# Lecture Notes: Fitting a Three-Helix Minibinder to Thioredoxin

The target was thioredoxin from Thermoplasmata, a small redox protein whose active site carries a pair of cysteines. Everything said here about structure and binding, outcomes included, comes from computational prediction, not from measurement.

Target sequence: MGHRNEVVHELGENDFDDFLKKNRVVLVDFWAPWCMPCVIQGRMISKRMKDLPEGAMIAKVNVDLNPRIADKFRVRGIPQLYLMVNGKPVKGWTGLTPVEVLFKEISRHISI

The binder was an 86-residue minibinder.

Starting design: PNFFERFRRFYRYVFREFLEAAERAARTGGKEEVERMLELFRSFFEFFGGNYEFSRDDDDDQFQKEMEEEFLEYFQEMIEKILKKQ

The two are predicted to dock like this:
Amino acid sequence: MGHRNEVVHELGENDFDDFLKKNRVVLVDFWAPWCMPCVIQGRMISKRMKDLPEGAMIAKVNVDLNPRIADKFRVRGIPQLYLMVNGKPVKGWTGLTPVEVLFKEISRHISI
Amino acid sequence: PNFFERFRRFYRYVFREFLEAAERAARTGGKEEVERMLELFRSFFEFFGGNYEFSRDDDDDQFQKEMEEEFLEYFQEMIEKILKKQ
């Protein structure tokens, strides 16, 4: 339960809802392979996984493969990042965003 | 075409330019192509950036440096993949 997550989870229609039910705090990265800033965003996050606040998870959703999930969250530009808490978006960022900014906001929702 | 489709076309165009530059770099040993692509990336930096809390000085410089380092690593990986295929 309190074990630090060191893996970025690729999600699709088959596991997205269940993943958000099982994990209270999830940063979701909407991306596509043709989107160079999306690729850069994912690489920056991956290099900083050791700094991810304990209890949070990182997930990616490919918008080409999962248009229904992207539509549900009204994704209009990518990269689009949403911090999900209890399955609901509480903060969003459109465009390439510093990992420090993302992880700082995550910390606000993890601490007790 | 709607806004999202124009956005997608632009990013696919930029991605194609990136791949073509990597192919040229693989053929030529590539220093000029790396510098050209980094300059292209810099010219689109504002377009790639998002809405986040502003920092005026060192944080913006550090973020740009980090982005450029990741871009250069990704570009080099693409060159290496091209060399392995061909």

In its modelled pose, the starting design sat over the active-site region with three helices. Helix 1 placed F4 and F7 near target R76, G77 and I78, and gathered R8, Y11, R12 and F15 around target W34. Helix 2 set F48 against target P37, and the backbones of F48 and G50 hydrogen-bonded with that of target L96. Helix 3 was two-natured: F63 and M67 covered target M44 and L96, while E70, E73 and E77 formed salt bridges with the basic target residues R43 and K47.

Each candidate below carried two substitutions and was compared with the incumbent, the best design so far. The starting design was the first incumbent.

## 1. F4Y + D58Y

The complex formed by the target and the binder bearing F4Y + D58Y was predicted to be much looser than with the incumbent, which stayed in place. On helix 1, F4 had packed against target R76 and G77; Y4 held no steady contact. On helix 3, D58 had touched nothing consistently, whereas Y58 reached target P98 and V101. The pose also shifted: F44 gained target M36, but R8 and Y11 lost target W34, and Y11 lost target C35. The new contacts probably did not repay the losses around W34, though the pairing hides which substitution was responsible.

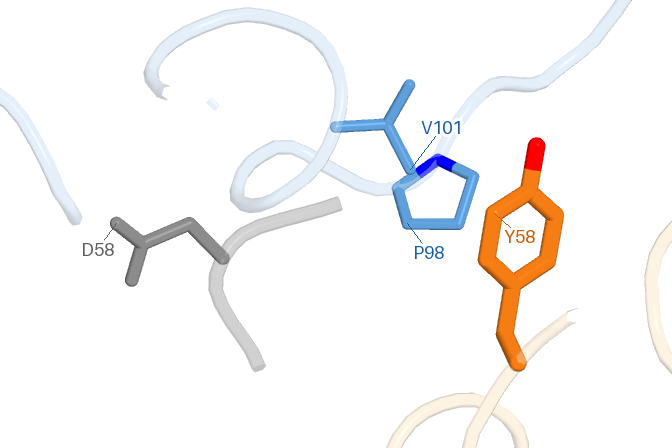
Close-up of D58Y, the old binder laid onto the new pose, with the old side chain in grey, the new one in orange and target residues P98 and V101 in blue. The close-ups each come from a single predicted structure, whose polar contacts are dashed; some don't hold up in repeat predictions, and the text doesn't count them.

## 2. Y11R + F48L

Y11R + F48L in the binder made for a far poorer predicted binder than the incumbent, so neither substitution was kept. Y11, on helix 1, had lain against target W34, C35 and P37. F48, on helix 2, had packed on target P37 while its backbone hydrogen-bonded with that of L96. The model gave no reliable placement for the variant, so its new contacts cannot be read. One plausible reason is that Y11R put a charge where an aromatic ring had met a largely nonpolar surface.

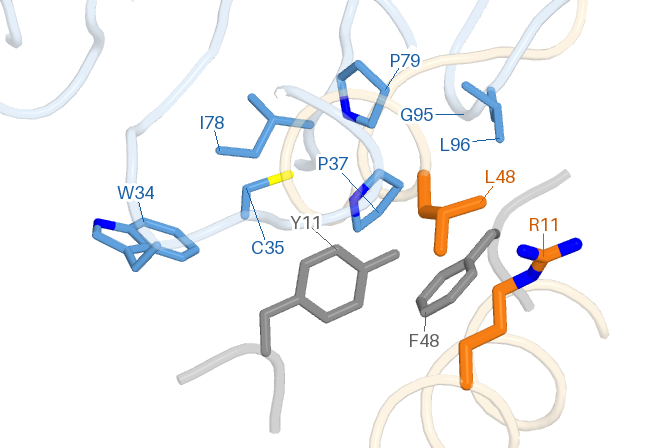
Close-up of Y11R and F48L, the variant laid onto the earlier design's pose, with target residues W34, C35, P37, I78, P79, G95 and L96.

## 3. F4Y + Y74H

Under F4Y + Y74H, interaction with the target was predicted to be strongly disfavoured, and the incumbent remained. F4 had rested on target R76 and G77 from helix 1. Y74, on helix 3, had packed on target V39 and R43. No trustworthy pose emerged for the pair. Histidine is smaller and more polar than tyrosine, which may have suited V39 less well, but F4Y changed at the same time.

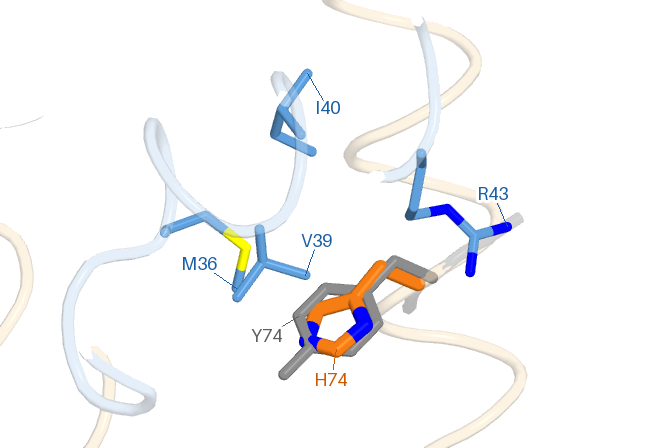
Close-up of Y74H with target residues M36, V39, I40 and R43.

## 4. F63M + E70L

Binding to the target after F63M + E70L was greatly reduced, according to the prediction, and the incumbent was retained. Both positions lie on helix 3. F63 had covered target M44, L96, T97 and P98. E70 had packed on target I40, M44 and K47 and formed salt bridges with R43 and K47. The variant's own arrangement could not be modelled with confidence. Leucine carries no charge, so E70L could not have kept those salt bridges, a likely part of the cost.

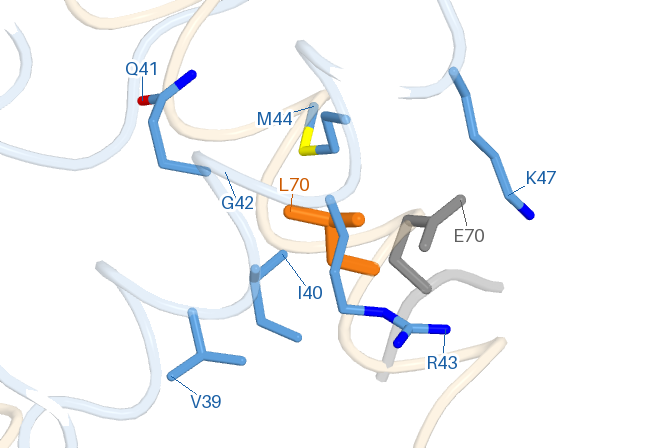
Close-up of E70L, the variant laid onto the earlier design's pose, with target residues V39, I40, Q41, G42, R43, M44 and K47.

## 5. M67A + Y74I

For this binder, M67A + Y74I was predicted to help binding, and the pair became the new incumbent. Both substitutions are on helix 3. M67 had packed on target M44 and L96; A67 made only marginal contact with I40, M44 and L96. Y74 had met target V39 and R43, while I74 packed on M36, V39, I40 and R43. Elsewhere, F15 gained target M36, and the N51 side chain hydrogen-bonded to the backbone of target T94. A nonpolar isoleucine probably suited the M36, V39 and I40 patch, but the benefit belongs to the pair as tested.

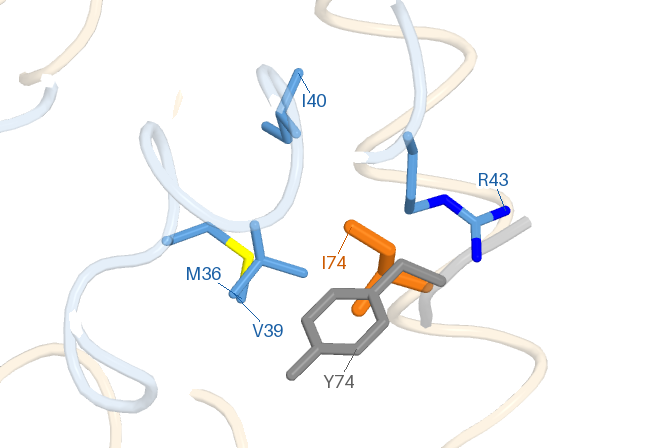
Close-up of Y74I with target residues M36, V39, I40 and R43.

## 6. Y11M + F71L

The complex formed by the target and the binder bearing Y11M + F71L was predicted to be much looser than with the incumbent, so both changes were dropped. In the incumbent, Y11 on helix 1 packed on target W34 and P37, and F71 on helix 3 packed on target M36. The variant had no dependable pose. Both substitutions replaced an aromatic ring with a flexible aliphatic chain, and that shared loss may explain the result.

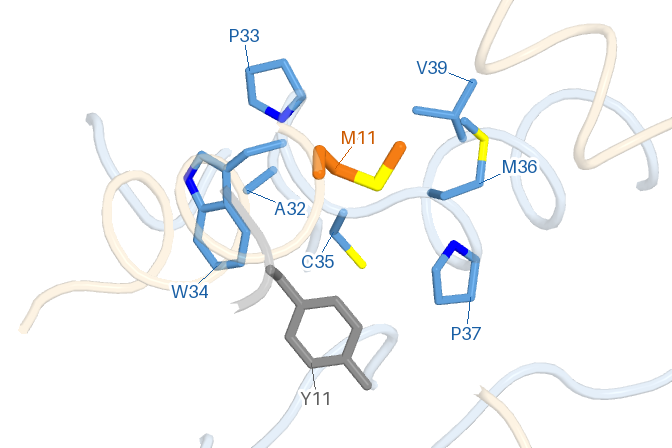
Close-up of Y11M, the variant laid onto the earlier design's pose, with target residues A32, P33, W34, C35, M36, P37 and V39.

## 7. R8W + F63Q

R8W + F63Q in the binder gave a far poorer predicted binder than the incumbent, which was kept. R8, on helix 1, had packed on target W34 and formed a salt bridge with target D64. F63, on helix 3, had covered target M44, L96, T97 and P98. The modelling left the variant's placement unresolved. Uncharged tryptophan could not have preserved the bridge to D64, although F63Q may have done as much harm or more.

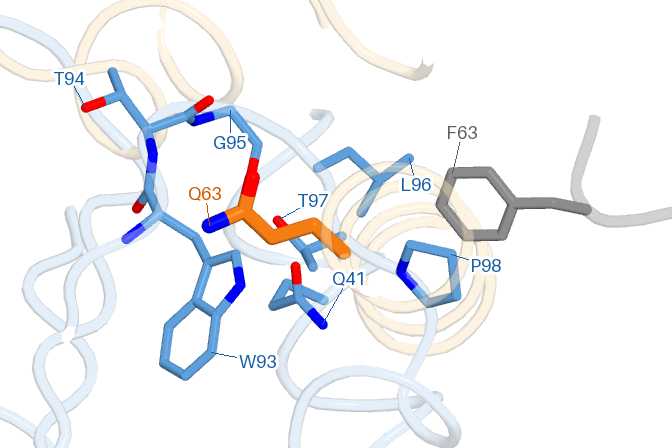
Close-up of F63Q, the variant laid onto the earlier design's pose, with target residues Q41, W93, T94, G95, L96, T97 and P98.

## 8. F45M + I74V

Under F45M + I74V, interaction with the target was predicted to be strongly disfavoured, and the incumbent stood. F45, on helix 2, had made only slight contact with target L96. I74, on helix 3, had packed on target M36, V39, I40 and R43. No pose for the variant could be trusted. Valine is just slightly smaller than isoleucine, so the known contacts do not explain so large a predicted drop.

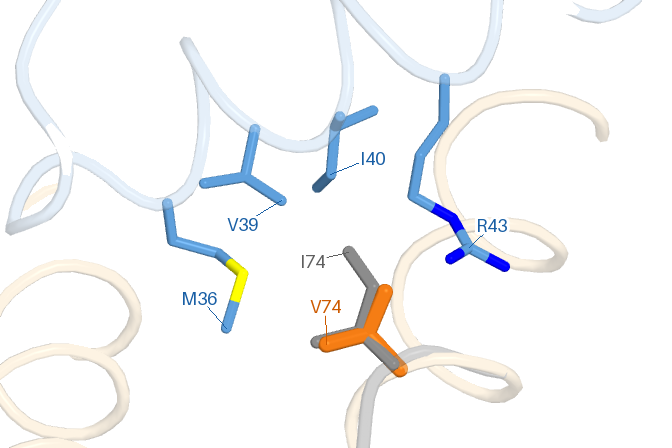
Close-up of I74V with target residues M36, V39, I40 and R43.

## 9. R8Q + F54A

Binding to the target after R8Q + F54A was predicted to be greatly reduced, and the incumbent was unchanged. R8 had packed on target W34 and bridged to D64; Q8 held no steady contact. F54, in the loop before helix 3, had packed on target P98 and V101; A54 touched nothing consistently. The pose shifted, giving L40 contacts with target W34 and M36 and F44 a contact with M36, while F7 lost G77 and I78 and Y11 lost W34. Neutral glutamine could not keep the salt bridge with D64, which may have contributed.

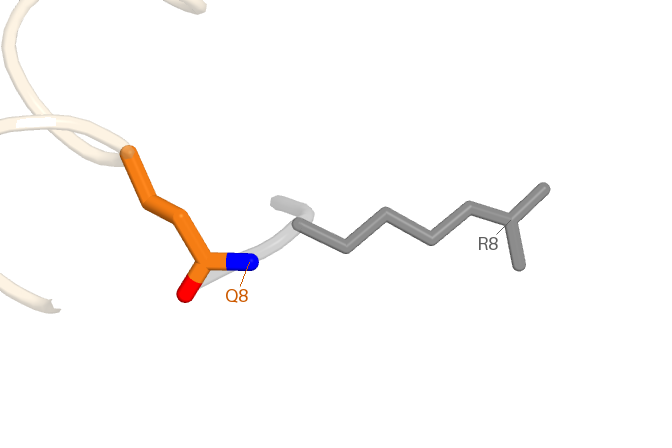
Close-up of R8Q, the old binder laid onto the new pose, with no target residue close enough to be drawn.

## 10. F63V + F71Y

For this binder, F63V + F71Y was predicted to hinder binding severely, so the incumbent carried on. Both residues sit on helix 3: F63 had spanned target M44, L96, T97 and P98, and F71 had packed on target M36. The variant's contacts could not be assigned with confidence. Valine is much smaller than phenylalanine and probably covered less of that four-residue surface, though F71Y cannot be excluded as a cause.

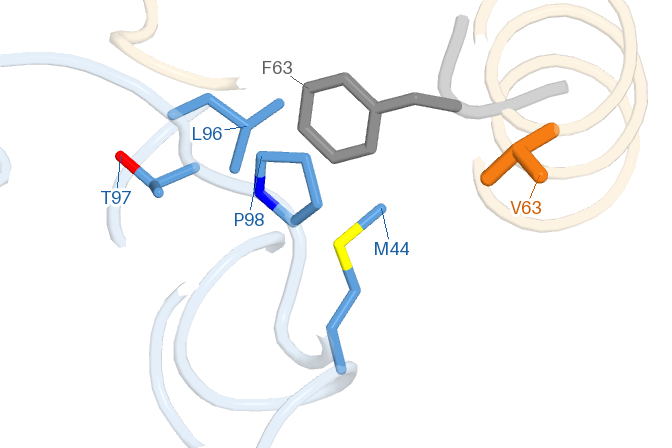
Close-up of F63V, the variant laid onto the earlier design's pose, with target residues M44, L96, T97 and P98.

## 11. F48W + F63Y

The complex formed by the target and the binder bearing F48W + F63Y was predicted to be looser than with the incumbent, which was kept. W48 retained the packing on target P37 and the backbone hydrogen bond with L96, and added target M36. Y63 still packed on target M44, L96, T97 and P98, and its side chain gained hydrogen bonds to the backbone of L96 and T97. Meanwhile F71 lost its contact with M36. The listed gains outnumber that loss, so the contacts alone do not account for the outcome.

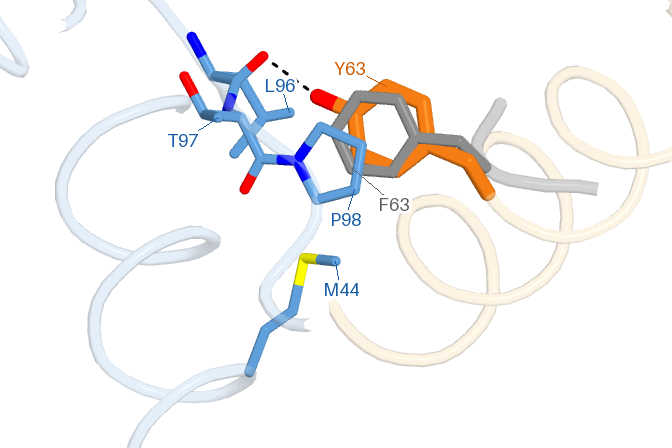
Close-up of F63Y with target residues M44, L96, T97 and P98.

## 12. R12K + F63L

R12K + F63L in the binder gave a far poorer predicted binder than the incumbent, and neither change was adopted. R12, on helix 1, had packed on target W34; F63 had covered target M44, L96, T97 and P98. The variant yielded no firm pose. R12K preserved the positive charge, whereas F63L removed an aromatic ring, so the second looks the likelier culprit, without proof from this candidate.

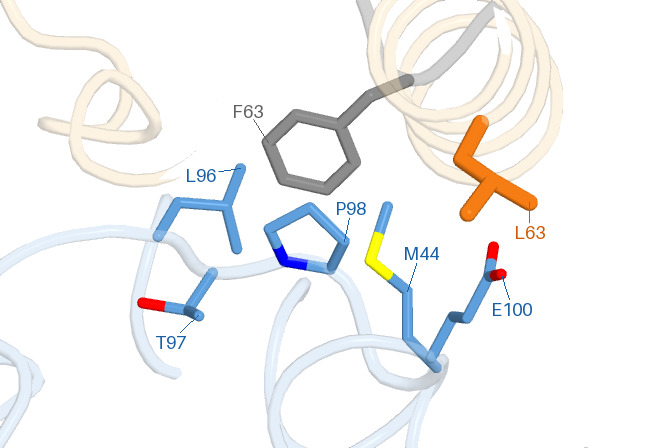
Close-up of F63L, the variant laid onto the earlier design's pose, with target residues M44, L96, T97, P98 and E100.

## 13. F7I + F63L

Under F7I + F63L, interaction with the target was predicted to be strongly disfavoured, and the incumbent stayed. F7, on helix 1, had packed on target G77 and I78, while F63 had its usual place over M44, L96, T97 and P98. Once more the variant could not be placed reliably. Both substitutions kept a nonpolar side chain but gave up an aromatic ring, which suggests that greasiness alone was not enough.

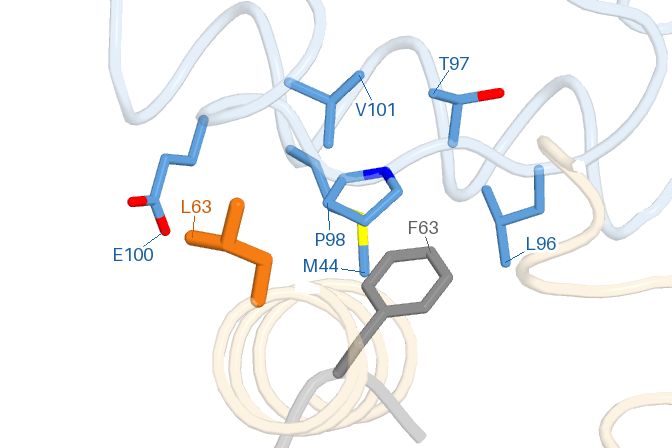
Close-up of F63L, the variant laid onto the earlier design's pose, with target residues M44, L96, T97, P98, E100 and V101.

## 14. R12K + L83K

Binding to the target after R12K + L83K was predicted to be improved, and the pair was carried forward in a new incumbent. K12 still packed on target W34, as R12 had. Position 83, near the end of helix 3, had no steady target contact before or after. N51 lost its hydrogen bonds with target T94, and F54 lost P98. Nothing in these contacts explains the gain, and the two substitutions were not separated.

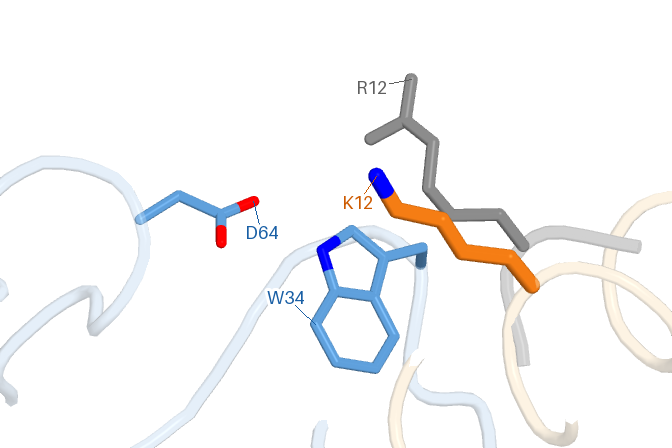
Close-up of R12K with target residues W34 and D64.

## 15. F4Y + R8K

For this binder, F4Y + R8K was predicted to be roughly binding-neutral, so the incumbent was kept. F4 had packed on target V63 and R76; Y4 retained only R76, and neighbouring F3 lost R76. K8 kept both the packing on target W34 and the salt bridge with D64. Lysine shares arginine's positive charge, which probably explains why the bridge survived.

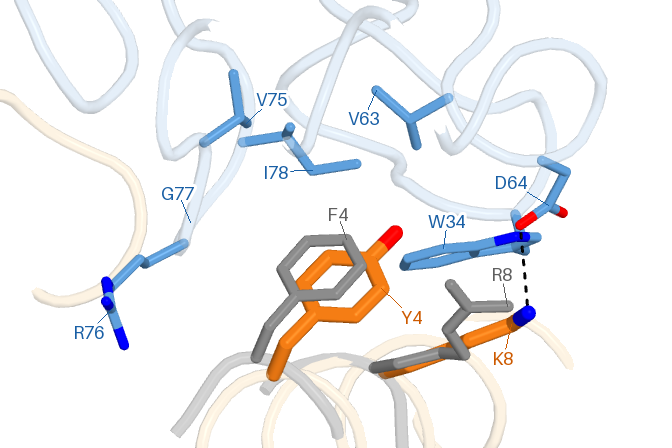
Close-up of F4Y and R8K with target residues W34, V63, D64, V75, R76, G77 and I78.

## 16. F48W + A67M

The complex formed by the target and the binder bearing F48W + A67M was predicted to be looser than with the incumbent, which therefore held. W48 kept target P37 and the backbone hydrogen bond with L96, and gained M36. M67 packed on target L96, where A67 had made only marginal contact with I40, M44 and L96. F54 lost target V101, and F71 lost M36. The larger side chains may have displaced neighbouring contacts, but either substitution could be responsible.

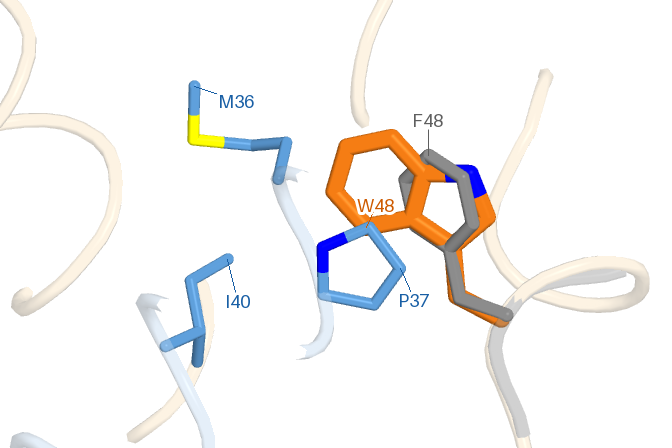
Close-up of F48W with target residues M36, P37 and I40.

## The final design

The overall best was the R12K + L83K candidate, which also carried M67A and Y74I. It was predicted to bind far better than the starting design, with a confidently modelled interface.

Final design: PNFFERFRRFYKYVFREFLEAAERAARTGGKEEVERMLELFRSFFEFFGGNYEFSRDDDDDQFQKEAEEEFLEIFQEMIEKIKKKQ

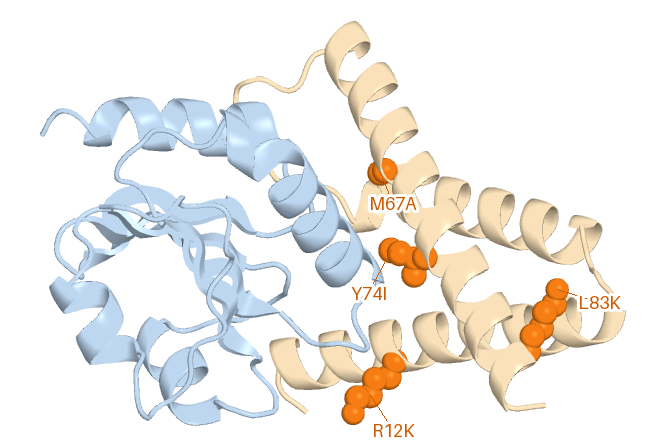
The whole final complex, with the target in pale blue, the binder in pale orange and the side chains that differ from the start as orange spheres.

## What this target wants from a binder

The predictions favor an aromatic cluster around target W34, M36 and P37. Y11, F48 and F71 supply it, and no replacement tried at these positions improved the prediction, though each was tested alongside another change. F63 deserves the most caution: methionine, glutamine, valine, leucine and tyrosine all appeared in candidates that fell behind, so phenylalanine is the safest choice over M44, L96, T97 and P98.

Position 8 favors a positive charge facing target D64. Lysine was tolerated there, whereas candidates with tryptophan or glutamine fared far worse. Position 12 accepted lysine against W34 in the final design. Position 4 seems more forgiving, since tyrosine there was roughly neutral when paired with R8K.

On helix 3, acidic E70, E73 and E77 match the basic target residues R43 and K47; the one candidate that removed such a charge, at E70, did far worse. Position 74 favors isoleucine against M36, V39 and I40, and position 67 appears content with small alanine. Both lessons rest on paired changes.

What to avoid, then, is trading aromatic rings for aliphatic or polar chains in the core, or giving up charges that face an opposite charge. Extra contacts are no guarantee either: F48W added one in both its later trials, yet those candidates were predicted to bind less well.